# Substitutions in a nanobody against a DUF930 protein

The target was a DUF930 domain-containing protein from the Brucella/Ochrobactrum group.

Target sequence: MFSLKKAARKFTLALSLATHVLMPLPLQSVTVAHSMDARVRSQLIRLDPLTRLEQRCNLEAMERITRENHHYDVDKVLAYAYSDPTIKSRGIQAQGAAMRSRGVWYKLSYSCRTKDNYLGIVSFNYNIGGVIPKKDWDHHYLVP

Starting nanobody, numbered sequentially along the chain: EVQLVESGGGLVQAGGSLRLSCVASGITISNKMMAWYRQPPGNERDWVATIEGGETFYADSVKGRFTVSRDNAKNTLYLQMNSLEPEDTATYYCWDSSEFIWGQGTLVTVSS

Backbone model:
């Protein structure tokens, strides 16, 4: 029996995102208004709108955290590791997210607001939490 | 009070056609990103088509058979479905990206 669409959507979106990770943008961009790589933009616009929103915000998390914290090199973000994100209008509040850096998973919370049909970022804020022990990875859908 | 109301669903034989409508009230849909999703019985909701400004995008399973369009004067989104297959049987939902609003759905049943 099908449950609520939100639960099914969140689970489905997570599986889709796990299979098609976008490459991080180069850290050497110096422009204040970051232009998205044309290849990345082409990949995002082909996604369904809900997946586009989540992927765009996860990409921003990877890029911004890596750029702003030299000891992190974030290569994967999962918006729903500890709780389902709240999605409304053009934004995501991911209070139970996780990020992977150099083979280690960390707790993460972020808020993300978008523009330009989810392709642009209006605001992005994050807080990095503690290391997630390997024994907890499977329970939170985290892969090595 | 933002509302999206779908209509035009029904029973149709394989190979047939249907046109779905989604009338919007409380928002103006011109130039907005709007989409159709569908939920087959007992399955998860699948993306069908997106209209975004002057561009349209389709899931591979419907490409070439379905066409999304809108009439700004009537504030209405359309989905023209041709060459229908039994696998197209689902409840079809209209969706608005800016308010994150869904319609109540219209059932399409394709019999073989």
């Amino acid at each position: 029996m099908f449950s609520l669409k939100k639960a099914a959507r969140k689970f489905t979106l997570a599986l889709s995102l796990a299979t098609h990770v976008l490459m991080p943008l180069p850290l050497q961009s110096v422009t204040v208004a970051h232009s998205m790589d044309a290849r990345v933009r082409s990949q995002l616009i082909r996604l369904d709108p809900l997946t586009r929103l989540e992927q765009r915000c996860n990409l921003e998390a990877m890029e911004r955290i890596t750029r702003e914290n030299h000891h992190y090199d974030v290569d994967k973000v999962l918006a729903y590791a500890y709780s389902d994100p709240t999605i409304k209008s053009r934004g995501i509040q991911a209070q139970g997210a996780a990020m992977r850096s150099r083979g280690v998973w960390y707790k993460l919370s972020y808020s993300c607001r978008t523009k330009d049909n989810y392709l642009g970022i209006v605001s992005f804020n994050y807080n990095i939490g503690g290391v997630i022990p390997k024994k907890d990875w499977d329970h939170h859908y985290l892969v090595p | 009070e933002v509302q999206l109301v779908e209509s035009g669903g029904g029973l149709v034989q394989a190979g047939g056609s249907l046109r779905l409508s989604c009338v919007a009230s409380g928002i103006t849909i011109s130039n907005k990103m709007m989409a159709w999703y569908r939920q087959p019985p007992g399955n998860e909701r699948d993306w069908v088509a997106t209209i975004e400004g002057g561009e349209t995008f389709y899931a591979d399973s419907v490409k070439g058979r379905f066409t999304v369009s809108r009439d700004n004067a009537k504030n209405t989104l359309y989905l023209q479905m041709n060459s229908l297959e039994p696998e197209d049987t689902a409840t079809y939902y209209c969706w608005d990206s800016s308010e994150f609003i869904w319609g109540q759905g219209t059932l399409v049943t394709v019999s073989s």

All structures and binding changes described here were predicted by computation, not observed in experiments.

## M33H

In the starting binder, Met33 of CDR1 lay against target Pro49, Asn117 and Tyr118. With histidine there, the modelled interaction became far weaker. The mutant had no reliable binding pose, perhaps because a rigid, polar ring could not follow this surface as flexible methionine did.

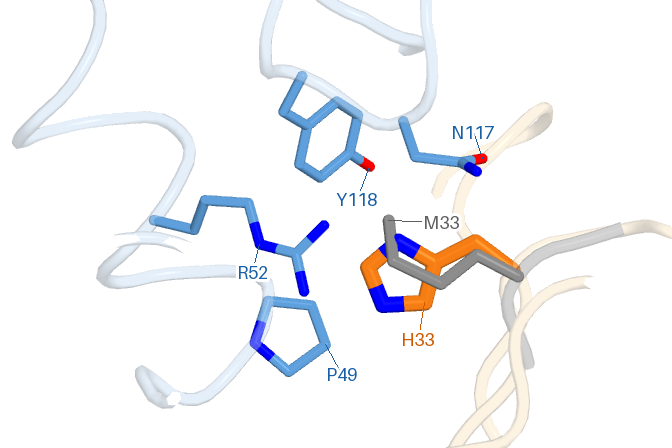
M33H, with the old side chain in gray, the new one in orange, and target Pro49, Arg52, Asn117 and Tyr118 in blue. Here and below, any dashes link polar atoms that lie close in one sampled model; the discussion ignores those that don't recur across predictions.

## T50L

Leucine replaced binder Thr50, a CDR2 residue that only grazed target Pro49. The modelled interaction weakened greatly, and no dependable arrangement emerged. The position may have needed threonine's small, polar side chain.

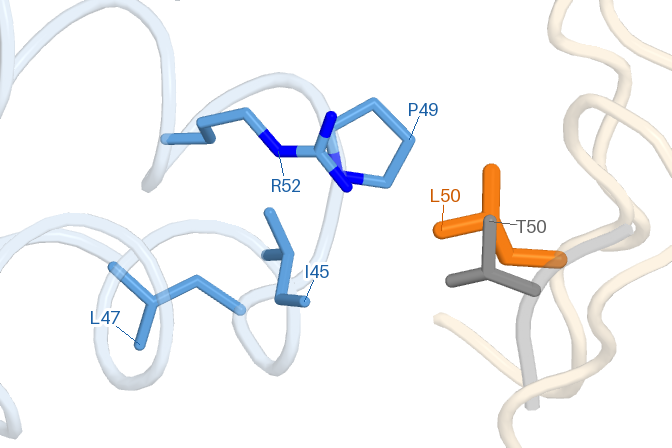
T50L beside target Ile45, Leu47, Pro49 and Arg52.

## M33T+T50L

This mutant combined the same leucine with threonine in place of binder Met33, the neighbour of target Pro49, Asn117 and Tyr118. Its modelled interaction was much weaker than the start's, and its placement was uncertain. Since T50L was already damaging alone, the effect of M33T could not be separated.

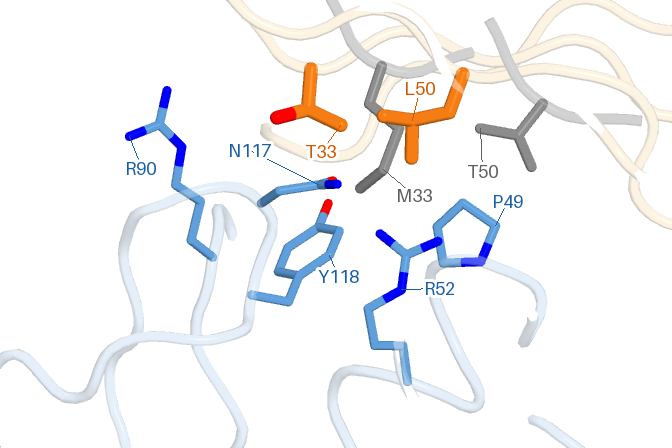
M33T+T50L with target Pro49, Arg52, Arg90, Asn117 and Tyr118.

## F57W

Binder Phe57 in CDR2, which rested on target Ile45, was enlarged to tryptophan. The result was a far weaker modelled interaction with no trustworthy pose. The larger double ring may have been hard to accommodate.

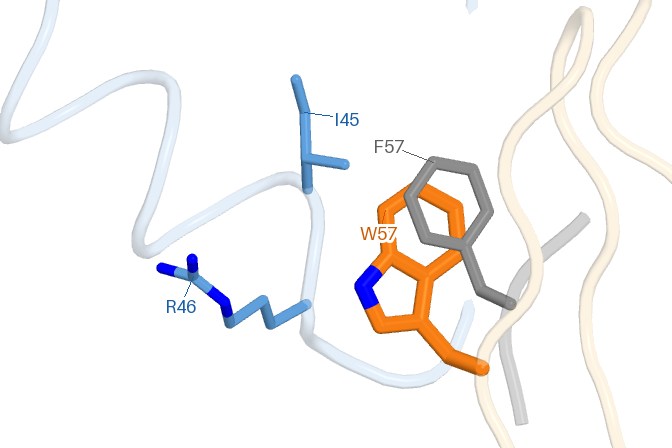
F57W near target Ile45 and Arg46.

## A35W

Tryptophan was next placed at binder Ala35, whose contact with target Pro49 was marginal. The modelled interaction lost much of its strength, leaving the starting design as the incumbent, the best so far. No new contacts could be assigned, but so large a side chain probably crowded the space around the proline.

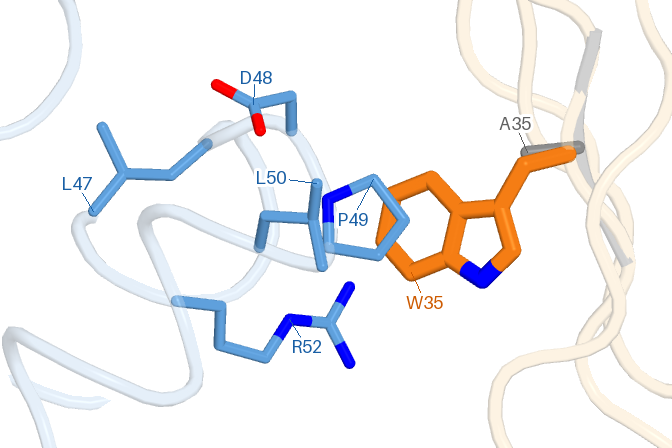
A35W overlaid on the earlier pose, with target Asp48, Pro49 and Leu50.

## S30G+F100M

Two binder residues changed together: Ser30 in CDR1, which had no lasting target contact, and Phe100 in CDR3, which touched target Leu50, Ile87 and Lys88. The modelled interaction grew far stronger, and this mutant became the incumbent.

Binder Met100 gave up target Leu50 but lay along Ile87, Lys88, Ser89 and Arg90, while binder Gly30 made no steady contact. Elsewhere, binder Ala35 settled against target Pro49, and binder Tyr37 gained a hydrogen bond to the backbone of target Leu50. Binder Trp95 lost contact with target Tyr118. Flexible methionine plausibly fitted the strand and loop better than a ring, but glycine might also have reshaped CDR1, so neither substitution could take the credit alone.

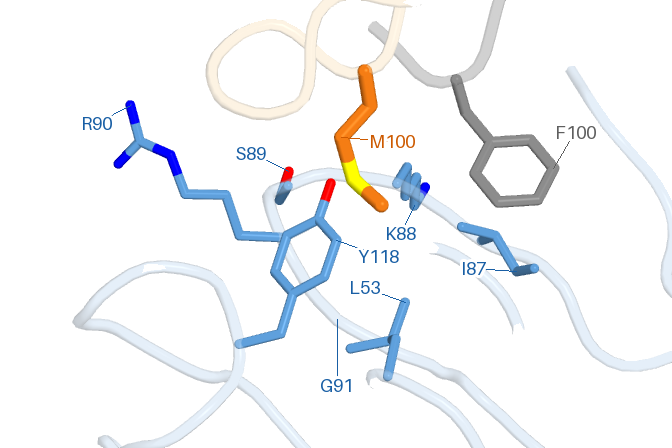
F100M with target Leu53, Ile87 through Gly91, and Tyr118.

## T50V

In the new incumbent, Thr50 still only brushed target Pro49. Exchanging it for valine made the modelled interaction much weaker and left the pose unresolved. Valine is about threonine's size, so bulk alone was an unlikely cause. Both valine and leucine lack the hydroxyl, which suggested a role for that group, although it showed no hydrogen bond to the target.

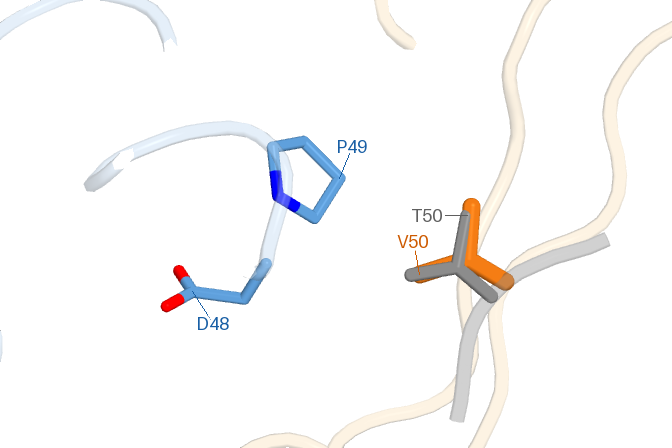
T50V next to target Asp48 and Pro49.

## S97W

Binder Ser97 in CDR3 sat against target Tyr118 and shared a backbone hydrogen bond with it. Tryptophan here weakened the modelled interaction sharply, and no convincing complex formed. A backbone hydrogen bond requires close approach, which the bulky ring may have prevented.

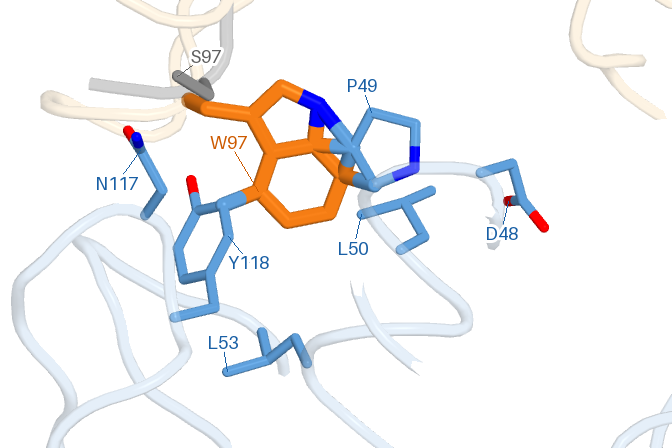
S97W among target Pro49, Leu50, Leu53, Asn117 and Tyr118.

## G54S

Serine replaced binder Gly54, a CDR2 residue without a steady partner on the target. The modelled interaction was essentially unchanged, and the incumbent kept its glycine. Serine found no partner either, presumably because it lay too far from the interface.

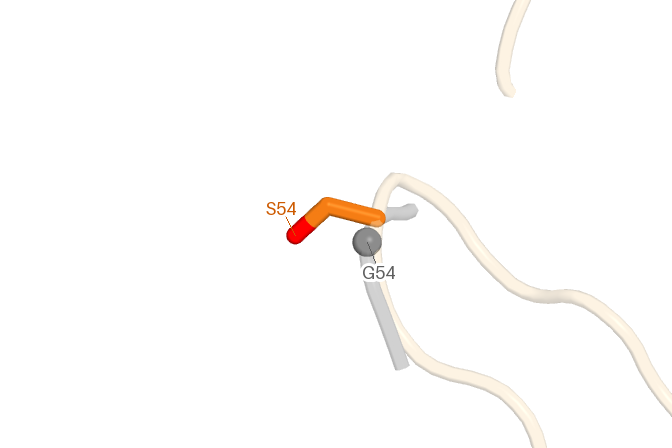
G54S, with no target residue near enough to be drawn.

## E52F

Binder Glu52 in CDR2 formed a salt bridge with target Arg52 and both touched and hydrogen-bonded to target Asn117. On substitution with phenylalanine, the modelled interaction became far weaker. The binder could not be placed reliably, probably because a nonpolar ring could replace neither the charge pairing nor the hydrogen bond.

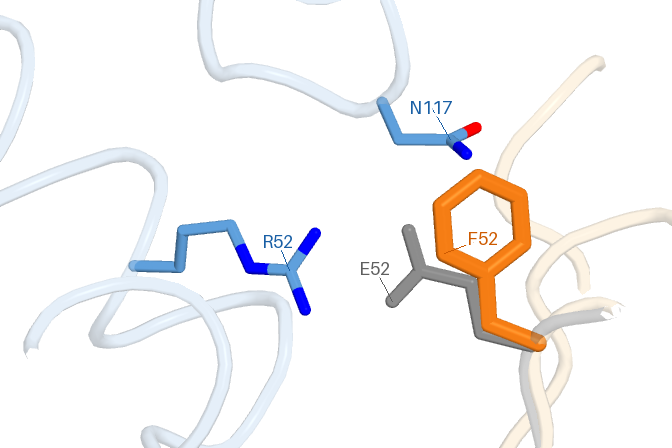
E52F overlaid on the earlier pose, with target Arg52 and Asn117.

## K32S

Binder Lys32 in CDR1, which made no persistent target contact, was shortened to serine. This strengthened the modelled interaction, and K32S joined S30G+F100M in the incumbent.

Ser32 itself stayed off the target, but neighbouring Met33 gained contact with target Arg52, and binder Arg45 gained a backbone hydrogen bond with target Lys6. The benefit seemed indirect, perhaps arising from a small loop adjustment or from less positive charge facing an arginine-bearing surface.

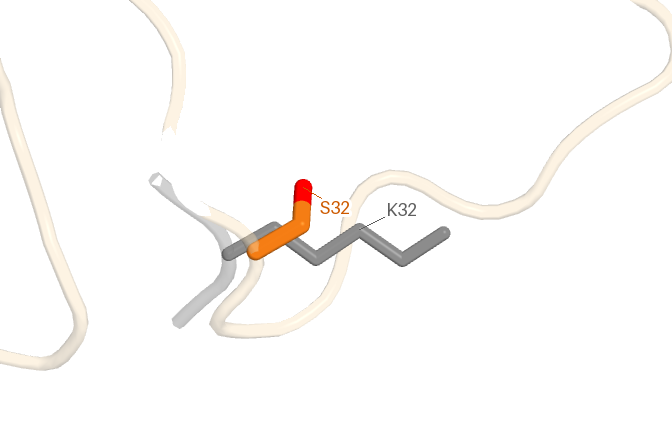
K32S, with no target residue within drawing distance.

## M100D

Aspartate replaced binder Met100, which by now touched target Tyr118 as well as Ile87 through Arg90. The modelled interaction got weaker, so methionine stayed. The mutant adopted a different pose, with its Asp100 near the like charge of target Asp84. A short, charged side chain probably could not reproduce methionine's broad packing.

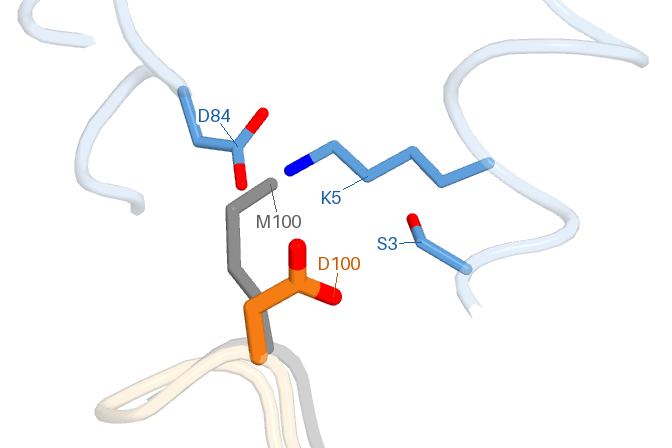
M100D with the two binders superimposed, beside target Ser3, Lys5 and Asp84.

## F57N+E99R

Binder Phe57, in contact with target Ile45, became asparagine, while binder Glu99, with no steady contact, became arginine. Together they produced a much weaker modelled interaction and no credible pose, and neither was kept. Lost nonpolar contact, the charge reversal in CDR3, or both could have been responsible.

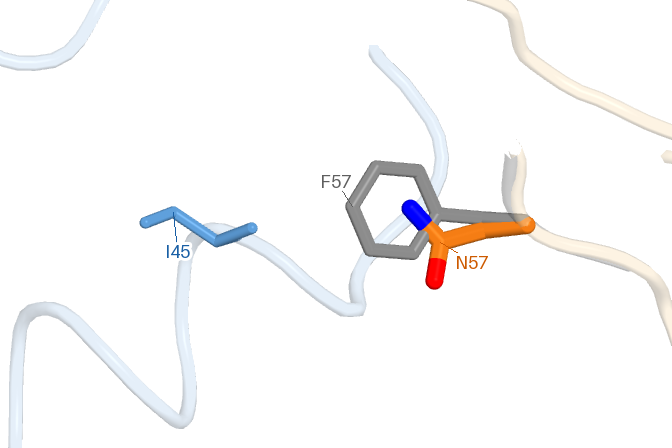
F57N overlaid on the earlier pose, with target Ile45.

## S98Y

Tyrosine was introduced at binder Ser98, a CDR3 residue linked to target Arg90 by a backbone hydrogen bond. The modelled interaction came out stronger, and the substitution was carried forward.

Binder Tyr98 kept the hydrogen bond and also leaned against target Arg90. Binder Thr50 gained firmer contact with target Pro49, although binder Arg45 lost its contacts with target Phe2 and Lys6. Aromatic rings pack well against arginine's long side chain and flat, charged tip, which may have explained the gain.

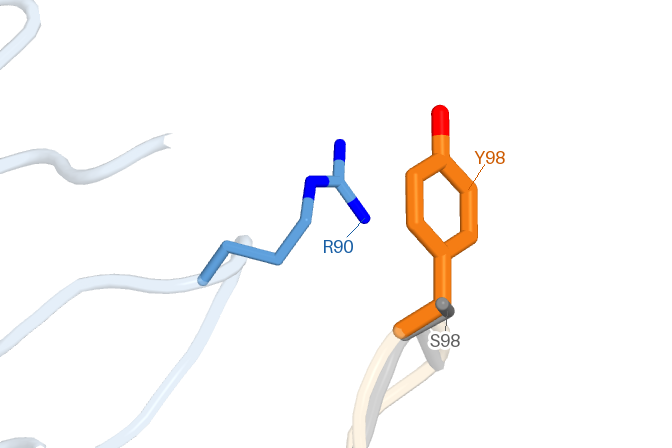
S98Y alongside target Arg90.

## E52D

Binder Glu52, the partner of target Arg52 and Asn117, was shortened by one carbon to aspartate. A weaker modelled interaction followed, and glutamate was retained.

Binder Asp52 still hydrogen-bonded to target Asn117 but lost its packing there and the salt bridge. Binder Trp95 regained target Tyr118, while binder Tyr37 lost packing against target Asp48. Taken with E52F, this suggested that the position needed reach as well as negative charge.

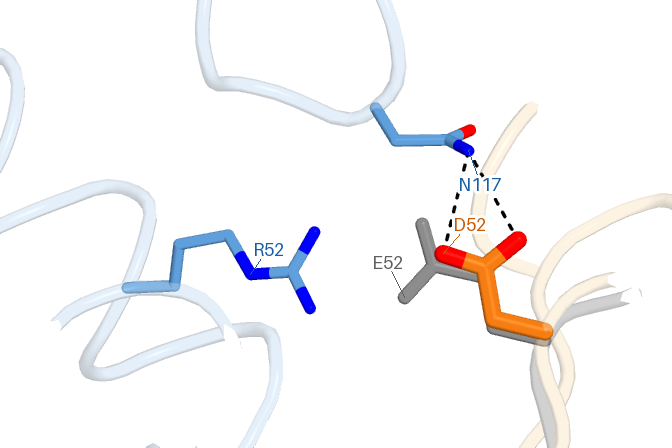
E52D with target Arg52 and Asn117.

## F57I

In the incumbent, Phe57 now only skimmed target Ile45 and Arg46. Isoleucine left the modelled interaction about as strong as before and was not adopted. It packed against target Arg46, suggesting that a moderately sized nonpolar side chain could serve here without being aromatic.

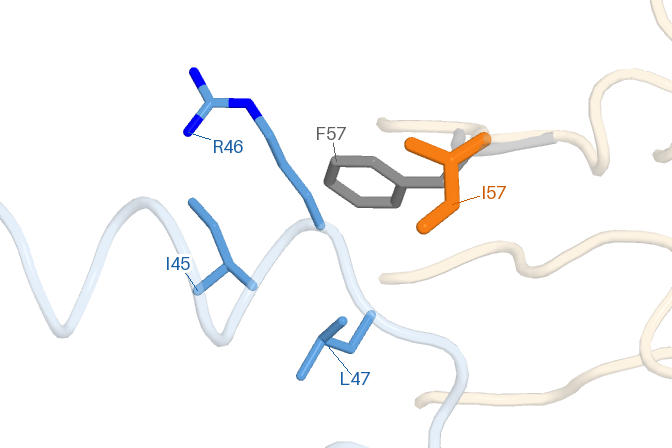
F57I near target Ile45, Arg46 and Leu47.

## M33H+F57H

Histidine replaced both binder Met33, which contacted target Pro49, Arg52, Asn117 and Tyr118, and binder Phe57, which lightly touched target Ile45 and Arg46. The modelled interaction was far weaker than the incumbent's.

The binder took a different pose, in which its His33 touched target Thr51, hydrogen-bonded to Glu54 and made a backbone hydrogen bond with Tyr80. Binder His57 had no stable contact. Losing methionine may have been enough, since M33H alone had been damaging earlier, but the effect of F57H was not isolated.

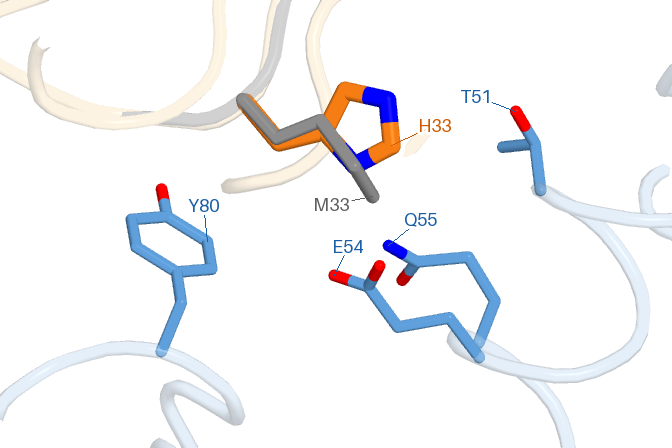
M33H with the two binders superimposed, beside target Thr51, Glu54, Gln55 and Tyr80.

## S30G+K32S+S98Y+F100M

The best design overall carried these four substitutions. Its modelled interaction was far stronger than the start's, and its interface was predicted with confidence.

Final sequence: EVQLVESGGGLVQAGGSLRLSCVASGITIGNSMMAWYRQPPGNERDWVATIEGGETFYADSVKGRFTVSRDNAKNTLYLQMNSLEPEDTATYYCWDSYEMIWGQGTLVTVSS

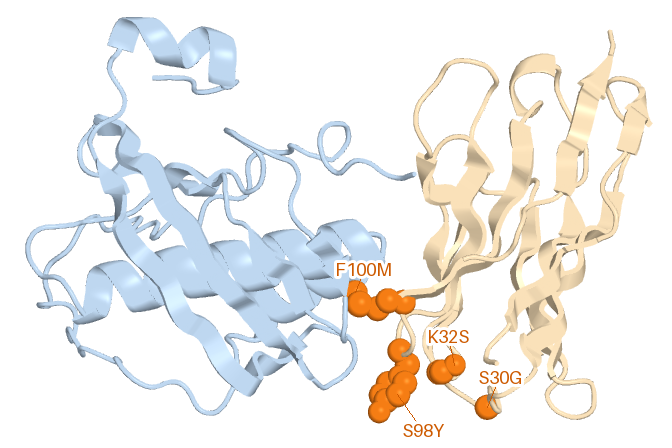
The whole final complex, with the target in pale blue, the binder in pale orange and the side chains that differ from the start as orange spheres.

## What the predictions favored

The predictions favored a close, largely nonpolar fit around target Pro49 and Leu50. Binder Met33, Ala35, Thr50 and Trp95 surrounded the proline, while Tyr37, Trp95 and Trp102 met the leucine. Binder Tyr37 also hydrogen-bonded to target Asp48, against which binder Trp47 rested. The aromatic residues in this group were never varied, so only their contacts argued for them.

Among the binder side chains tried, the preferences were flexible methionine at 33, small alanine at 35, polar threonine at 50, and glutamate at 52, long enough to reach target Arg52. In CDR3, they were a small serine at 97 against target Tyr118, tyrosine at 98 against target Arg90, and methionine at 100 along target Ile87 through Arg90. Away from direct contact, binder position 32 favored serine over lysine, while Gly30 was supported only together with Met100.

The predictions argued against tryptophan at binder positions 35, 57 and 97, histidine at 33, leucine or valine at 50, aspartate at 100, and either phenylalanine or the shorter aspartate at 52.